# Side-chain chemistry in a minibinder against a Fur family regulator

A tyrosine projects from a helix of the target, offering a binder both an aromatic face to cover and a hydroxyl to hydrogen bond. The target is a Fur family transcriptional regulator from the Terrabacteria group, and the binder is a 93-residue minibinder.

Target sequence: MVMIMSIKLTKQRQEILDLIQASEGHMTADQIHTKLKEGDVSIGIATVYRNLNVLYNEKLINRVRHPELGFIYDKNLHDHYHFRCRECNRIEDVELDYRKELHQLVEEELGCLVLDHDITFEGICKDCLAKSNQK

Starting binder: GREEMMALIEREFNRMLDADPYDDYDDEDYYGYNPFDLSDAQMRREFRRFLRQAPDAVLRVLVREYDKHDRATPRFLNLMMEYFFEWLEAQRQ

Modelled complex:
Amino acid sequence: MVMIMSIKLTKQRQEILDLIQASEGHMTADQIHTKLKEGDVSIGIATVYRNLNVLYNEKLINRVRHPELGFIYDKNLHDHYHFRCRECNRIEDVELDYRKELHQLVEEELGCLVLDHDITFEGICKDCLAKSNQK
Amino acid sequence: GREEMMALIEREFNRMLDADPYDDYDDEDYYGYNPFDLSDAQMRREFRRFLRQAPDAVLRVLVREYDKHDRATPRFLNLMMEYFFEWLEAQRQ
């Protein structure tokens, strides 16, 4: 089996990927841009957006829609489900197996071919629940 | 109107690109074909197509966000690029 990937990354694209891979959490494009500048990487915001789009479509990074922030990006190379706290807007990874069987349900209803899906749960996180119980 | 909304949004998109010219001309190194790796000219052309096809509601959302601060804030840019990338991906399916 041959596992060789021929994707060539430009210097700028590699620097963005390296930043995301070293990150511990999800980031917006603006946060990524700010962190690059803090590390003395001179890349403009348009270049950040362009490269994030390429990296996501090449499946080298993940992207999740946040209702208030827009797209956020992380290093996960497999589809994690996510949880958003409606009180503090924190995003957490959910350790659930990918539910591929949902594709069949949608395909049967719509007569389509489902290629992928994403789930974000909304609720109240552990910390916000603890605050609501304080008096 | 619609033409005025499109002009505002396109102006700010182009300002973002103008401030950050894409410098990849030393790239005779191996490139695999990648339909998502757009030149500045391609970005401008596709963004104009996006604006011509976008629902009025999308244009209004972007203009309202711009009007909050009378400038292209990070929030404006994120929202603009979100709509654009979603449209761009839909074109390639």

All structures and outcomes here come from computational prediction rather than measurement.

That tyrosine is target Y49, initially contacted by binder M16, L77, N78, M81 and F85. Elsewhere, target arginines R13, R50, R63 and R65 pair with acidic binder residues. Each mutant is built from the best design so far and compared with it.

## D40F

Predicted affinity improves with D40F. Binder D40, in helix 3, forms a salt bridge with target R50, whereas phenylalanine rests against both A46 and R50. Binder L17 and M43 also gain contacts with that pair, although Y22 and L38 lose theirs with R50. Nonpolar packing may be worth more here than the charge pair. D40F is carried forward.

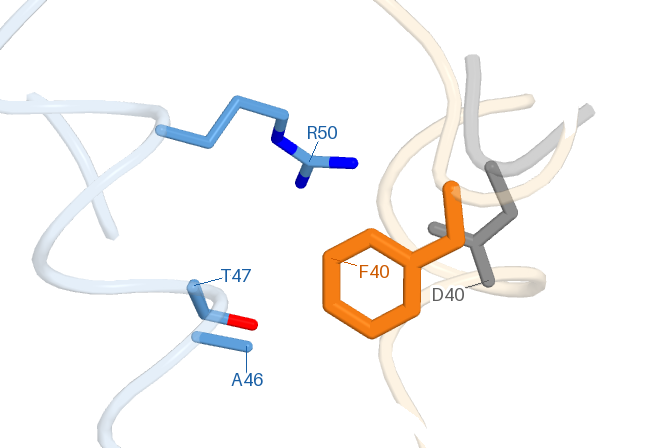
D40F beside target A46, T47 and R50, with the old side chain gray, the new one orange and target residues blue. Only one of the repeated predictions is pictured each time, with dashes for its possible hydrogen bonds; the text counts only contacts that most of the models share.

## F36M

With F36M, the binder is predicted to hold the target about as firmly. Either side chain at this loop position lies against target N57, so the ring appears dispensable. F36 stays.

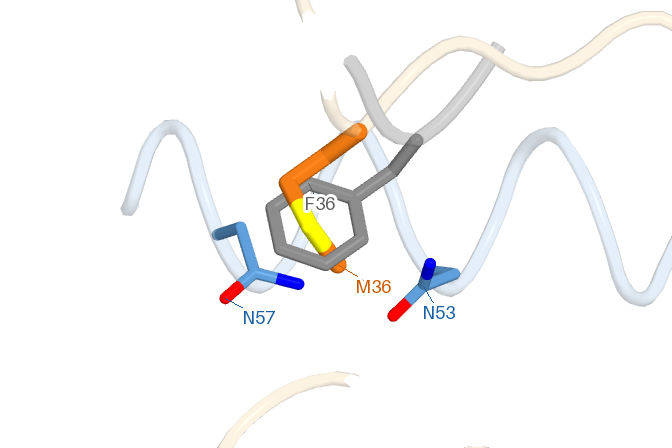
F36M near target N53 and N57.

## F40M/E86A

Judged against the best design so far, F40M/E86A confers greatly diminished predicted binding. Methionine keeps contact with target A46 but trades R50 for T47. In binder helix 5, alanine gives up E86's salt bridge to target R65 and its contact with F71. Either change could be responsible, and both are discarded.

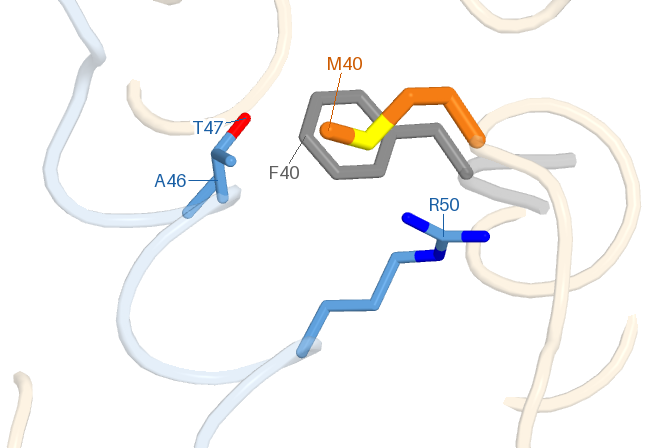
F40M near target A46, T47 and R50.

## Y31W/N78H

The computed outcome of Y31W/N78H is a large loss of binding. Beforehand, binder loop residue Y31 touches target K8, while N78 in helix 5 hydrogen bonds to target Y49 and the backbone of L69 and F71. Histidine might fit that network poorly, but the mutant cannot be placed reliably and neither mutation is tested alone.

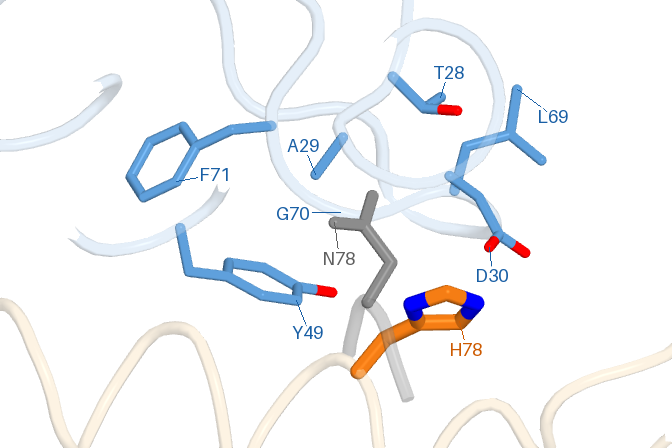
N78H amid target residues including D30, Y49, L69 and F71.

## L77H

In this binder, L77H has essentially no effect on predicted binding. Leucine in helix 5 only grazes target Y49. Histidine meets the ring more fully, without evident benefit, so L77 stays.

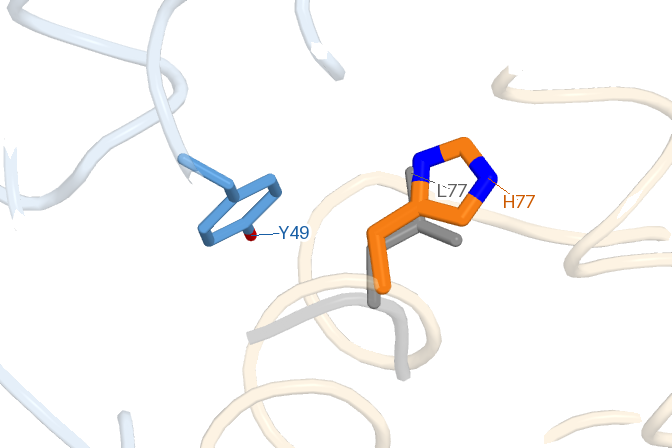
L77H beside target Y49.

## R75N

Modelled binding under R75N is preserved. Binder R75, in helix 5, lies against target E68 and hydrogen bonds to its backbone, while asparagine merely brushes E68 and L69. The bond may matter little, or a new contact between binder L77 and target Y49 may compensate. R75 is kept.

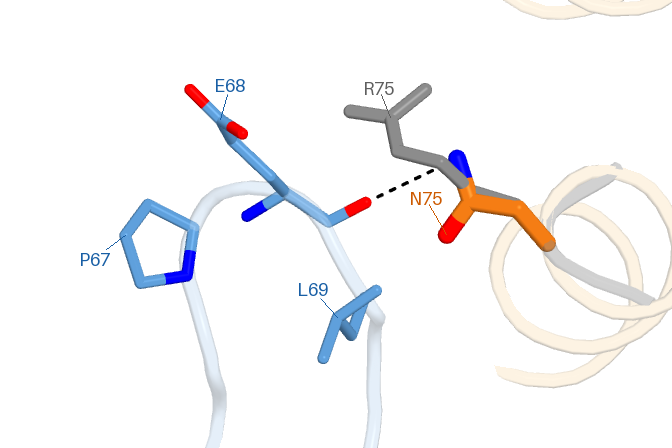
R75N near target P67, E68 and L69.

## D20L

Predicted affinity falls sharply with D20L. Binder loop residue D20 nestles against target G44, A46 and T47, hydrogen bonding to the side chain and backbone of T47. A target helix begins here, and the exposed amides at such sites suit a carboxylate. Leucine cannot accept hydrogen bonds, a likely reason for the loss, though the mutant's placement is uncertain.

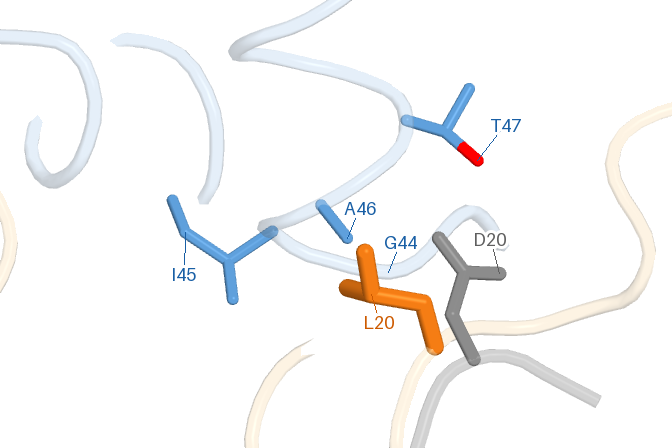
D20L laid onto the earlier design's pose, with target G44, I45, A46 and T47.

## F36S

With F36S, the binder is expected to grip the target about as well. Serine still touches target N57 and adds a hydrogen bond to it. Meanwhile, binder L77 gains contact with target Y49 and N78 loses a hydrogen bond there. Bulk seems unnecessary at position 36, but the mutation is not adopted.

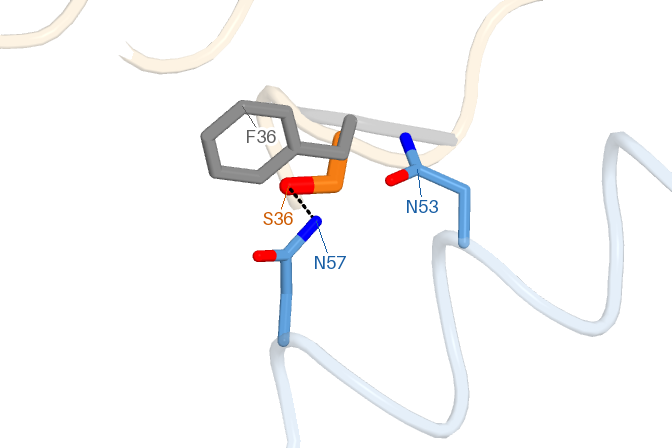
F36S near target N53 and N57.

## D23Q/R75E

Relative to the best design so far, D23Q/R75E confers no real change in predicted binding. Binder loop position 23 has no lasting target contact with either side chain, and E75 abandons target E68. Tolerating even a charge reversal suggests that position 75 contributes little. Neither mutation is kept.

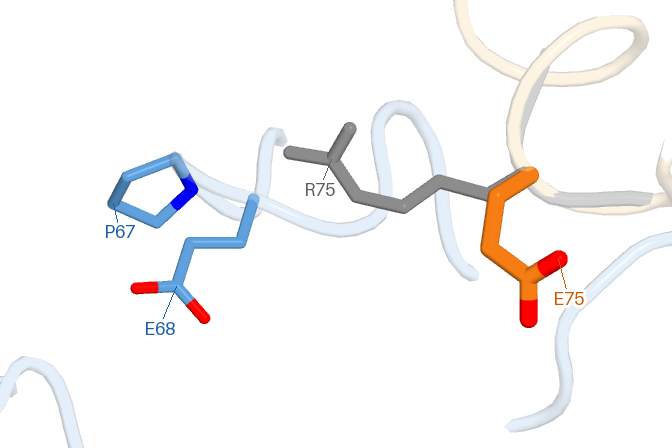
R75E near target P67 and E68.

## M16Y

The predicted result of M16Y is a severe loss of binding. Binder M16, in helix 1, fits against target I45, A46 and Y49. Flexible methionine can follow that surface, whereas a rigid, wider tyrosine may crowd it. No dependable bound arrangement emerges to confirm this, and M16 stays.

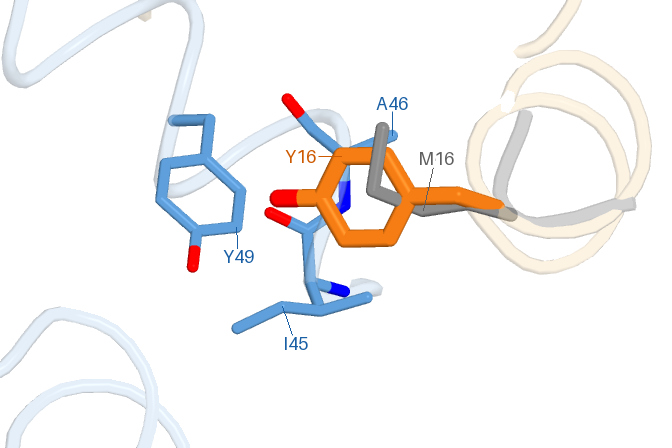
M16Y laid onto the earlier design's pose, with target I45, A46 and Y49.

## D26Y/M81V

Introducing D26Y/M81V leaves computed binding about the same. Position 26, in binder helix 2, makes no persistent target contact before or after. In helix 5, valine touches target Y49 as methionine does, so a smaller nonpolar group may suffice. Neither is carried forward.

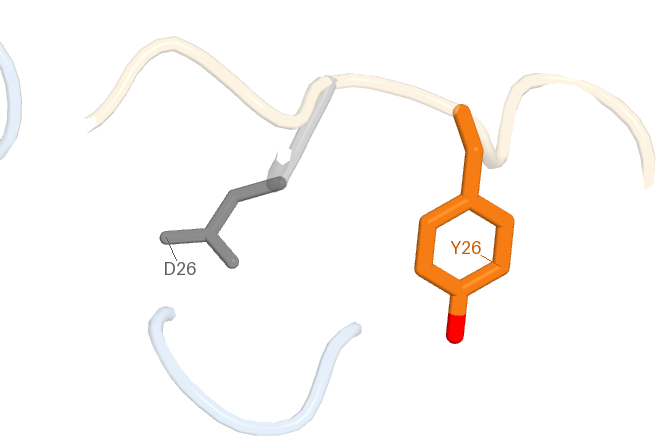
D26Y with the old binder laid onto the new pose and no target residue close enough to draw.

## N34I/F40E

Predicted binding under N34I/F40E is strongly impaired. The binder loop loses N34's hydrogen bond to target E58, and helix 3 loses F40's packing against target A46 and R50. Neither replacement engages the target steadily, although binder F36 picks up target N53. The result fits a preference for phenylalanine at 40 without isolating it.

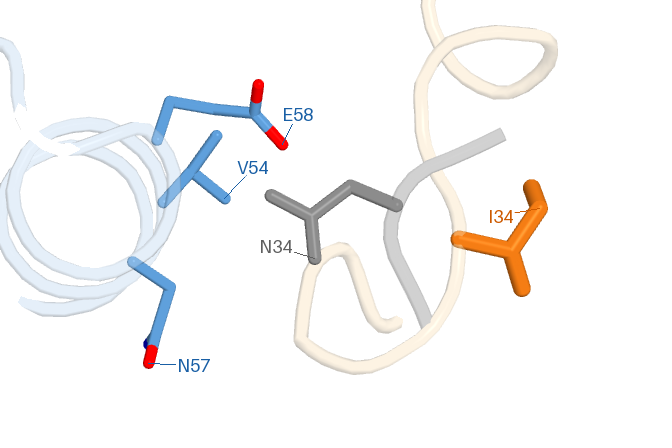
N34I near target V54, N57 and E58.

## D23I/E82M

Predicted affinity improves greatly with D23I/E82M. Binder I23 lightly touches target Q12. In helix 5, M82 gives up glutamate's salt bridge to target R65 but still lies against R65, G70 and F71, a patch that may prefer a nonpolar partner.

Elsewhere, binder D37 gains a salt bridge to target R50, and L77 gains packing and a backbone hydrogen bond with target Y49. Binder R75 and N78 lose their bonds to the backbone of target E68 and L69. The credit cannot be divided between the mutations, and both are carried forward with D40F.

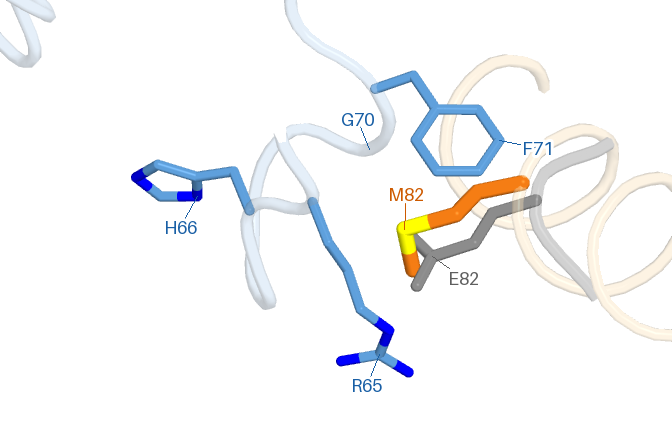
E82M near target R65, H66, G70 and F71.

## Y30A/M82Y

With Y30A/M82Y, the binder is predicted to hold the target less firmly. Binder loop position 30 has no stable target contact either way. Y82 meets the same target residues as M82, while binder L79 loses touch with target E68. The contacts do not clearly explain the loss, and both mutations are dropped.

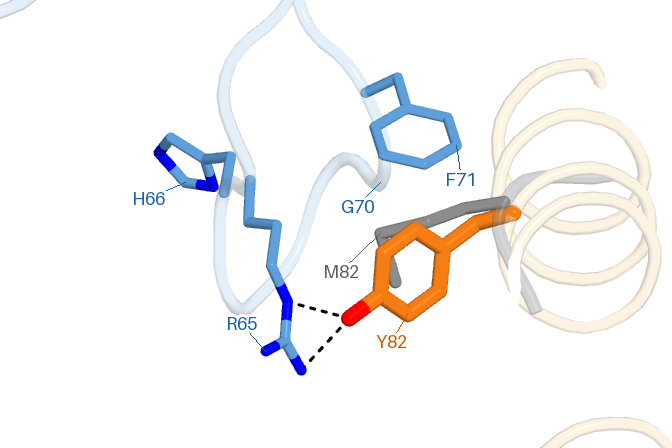
M82Y near target R65, H66, G70 and F71.

## L38V/E86L

Compared with the best design so far, L38V/E86L brings no appreciable change in modelled binding. Binder loop residue 38 bonds to target R50 through its backbone, which valine also does. L86 loses the salt bridge to target R65 but keeps contact with R65 and F71, suggesting that packing can suffice there. Neither mutation is adopted.

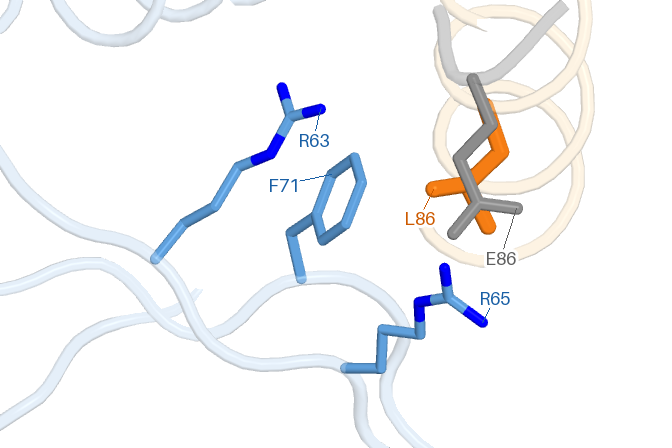
E86L near target R63, R65 and F71.

## D24E/L38S

Predicted binding under D24E/L38S is maintained. The binder loses both loop residue D24's salt bridge and L38's backbone hydrogen bond to target R50, which serine only skims. Other binder groups around this arginine may make those bonds redundant. The best design so far is unchanged.

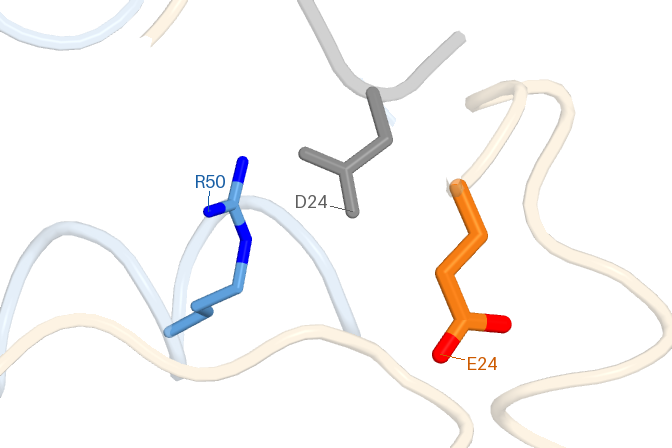
D24E near target R50.

## The best design overall

The best design carries D23I/D40F/E82M. It is predicted to bind far better than the start, and its interface is modelled with confidence.

Final binder: GREEMMALIEREFNRMLDADPYIDYDDEDYYGYNPFDLSFAQMRREFRRFLRQAPDAVLRVLVREYDKHDRATPRFLNLMMMYFFEWLEAQRQ

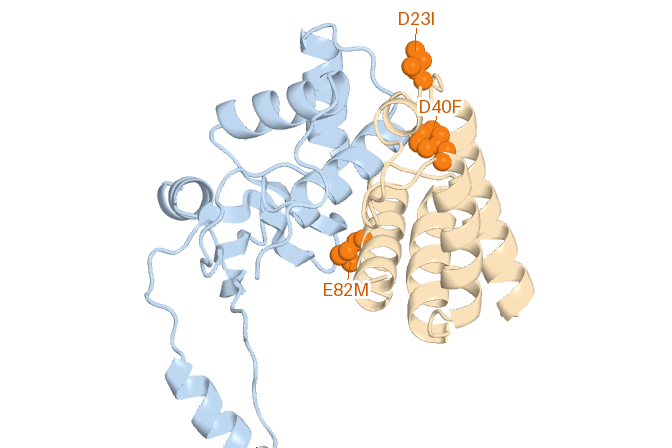
The whole final complex, with the target pale blue, the binder pale orange and side chains that differ from the start as orange spheres.

## What this target wants from a binder

Where the target helix begins, around G44 to T47, the predictions favor a small hydrogen bond acceptor, binder D20, alongside a flexible nonpolar side chain, M16. They favor phenylalanine at binder position 40, against target A46 and R50, with acidic binder residues such as D37 pairing with the arginine's charge.

Binder helix 5 covers target Y49 with L77, M81 and F85 and hydrogen bonds to it through N78. At target R65 and F71, the favored design has methionine at binder position 82, tested only together with I23. Position 86 appears to suit a side chain long enough to pack, charged or not. Binder positions 36, 38, 75, 77 and 81 tolerate the substitutions tried.

The predictions argue most directly against leucine at 20 and tyrosine at 16. On the less certain evidence of paired mutations, they also discourage replacing F40 or N78, shortening position 86 to alanine, and putting tyrosine at 82.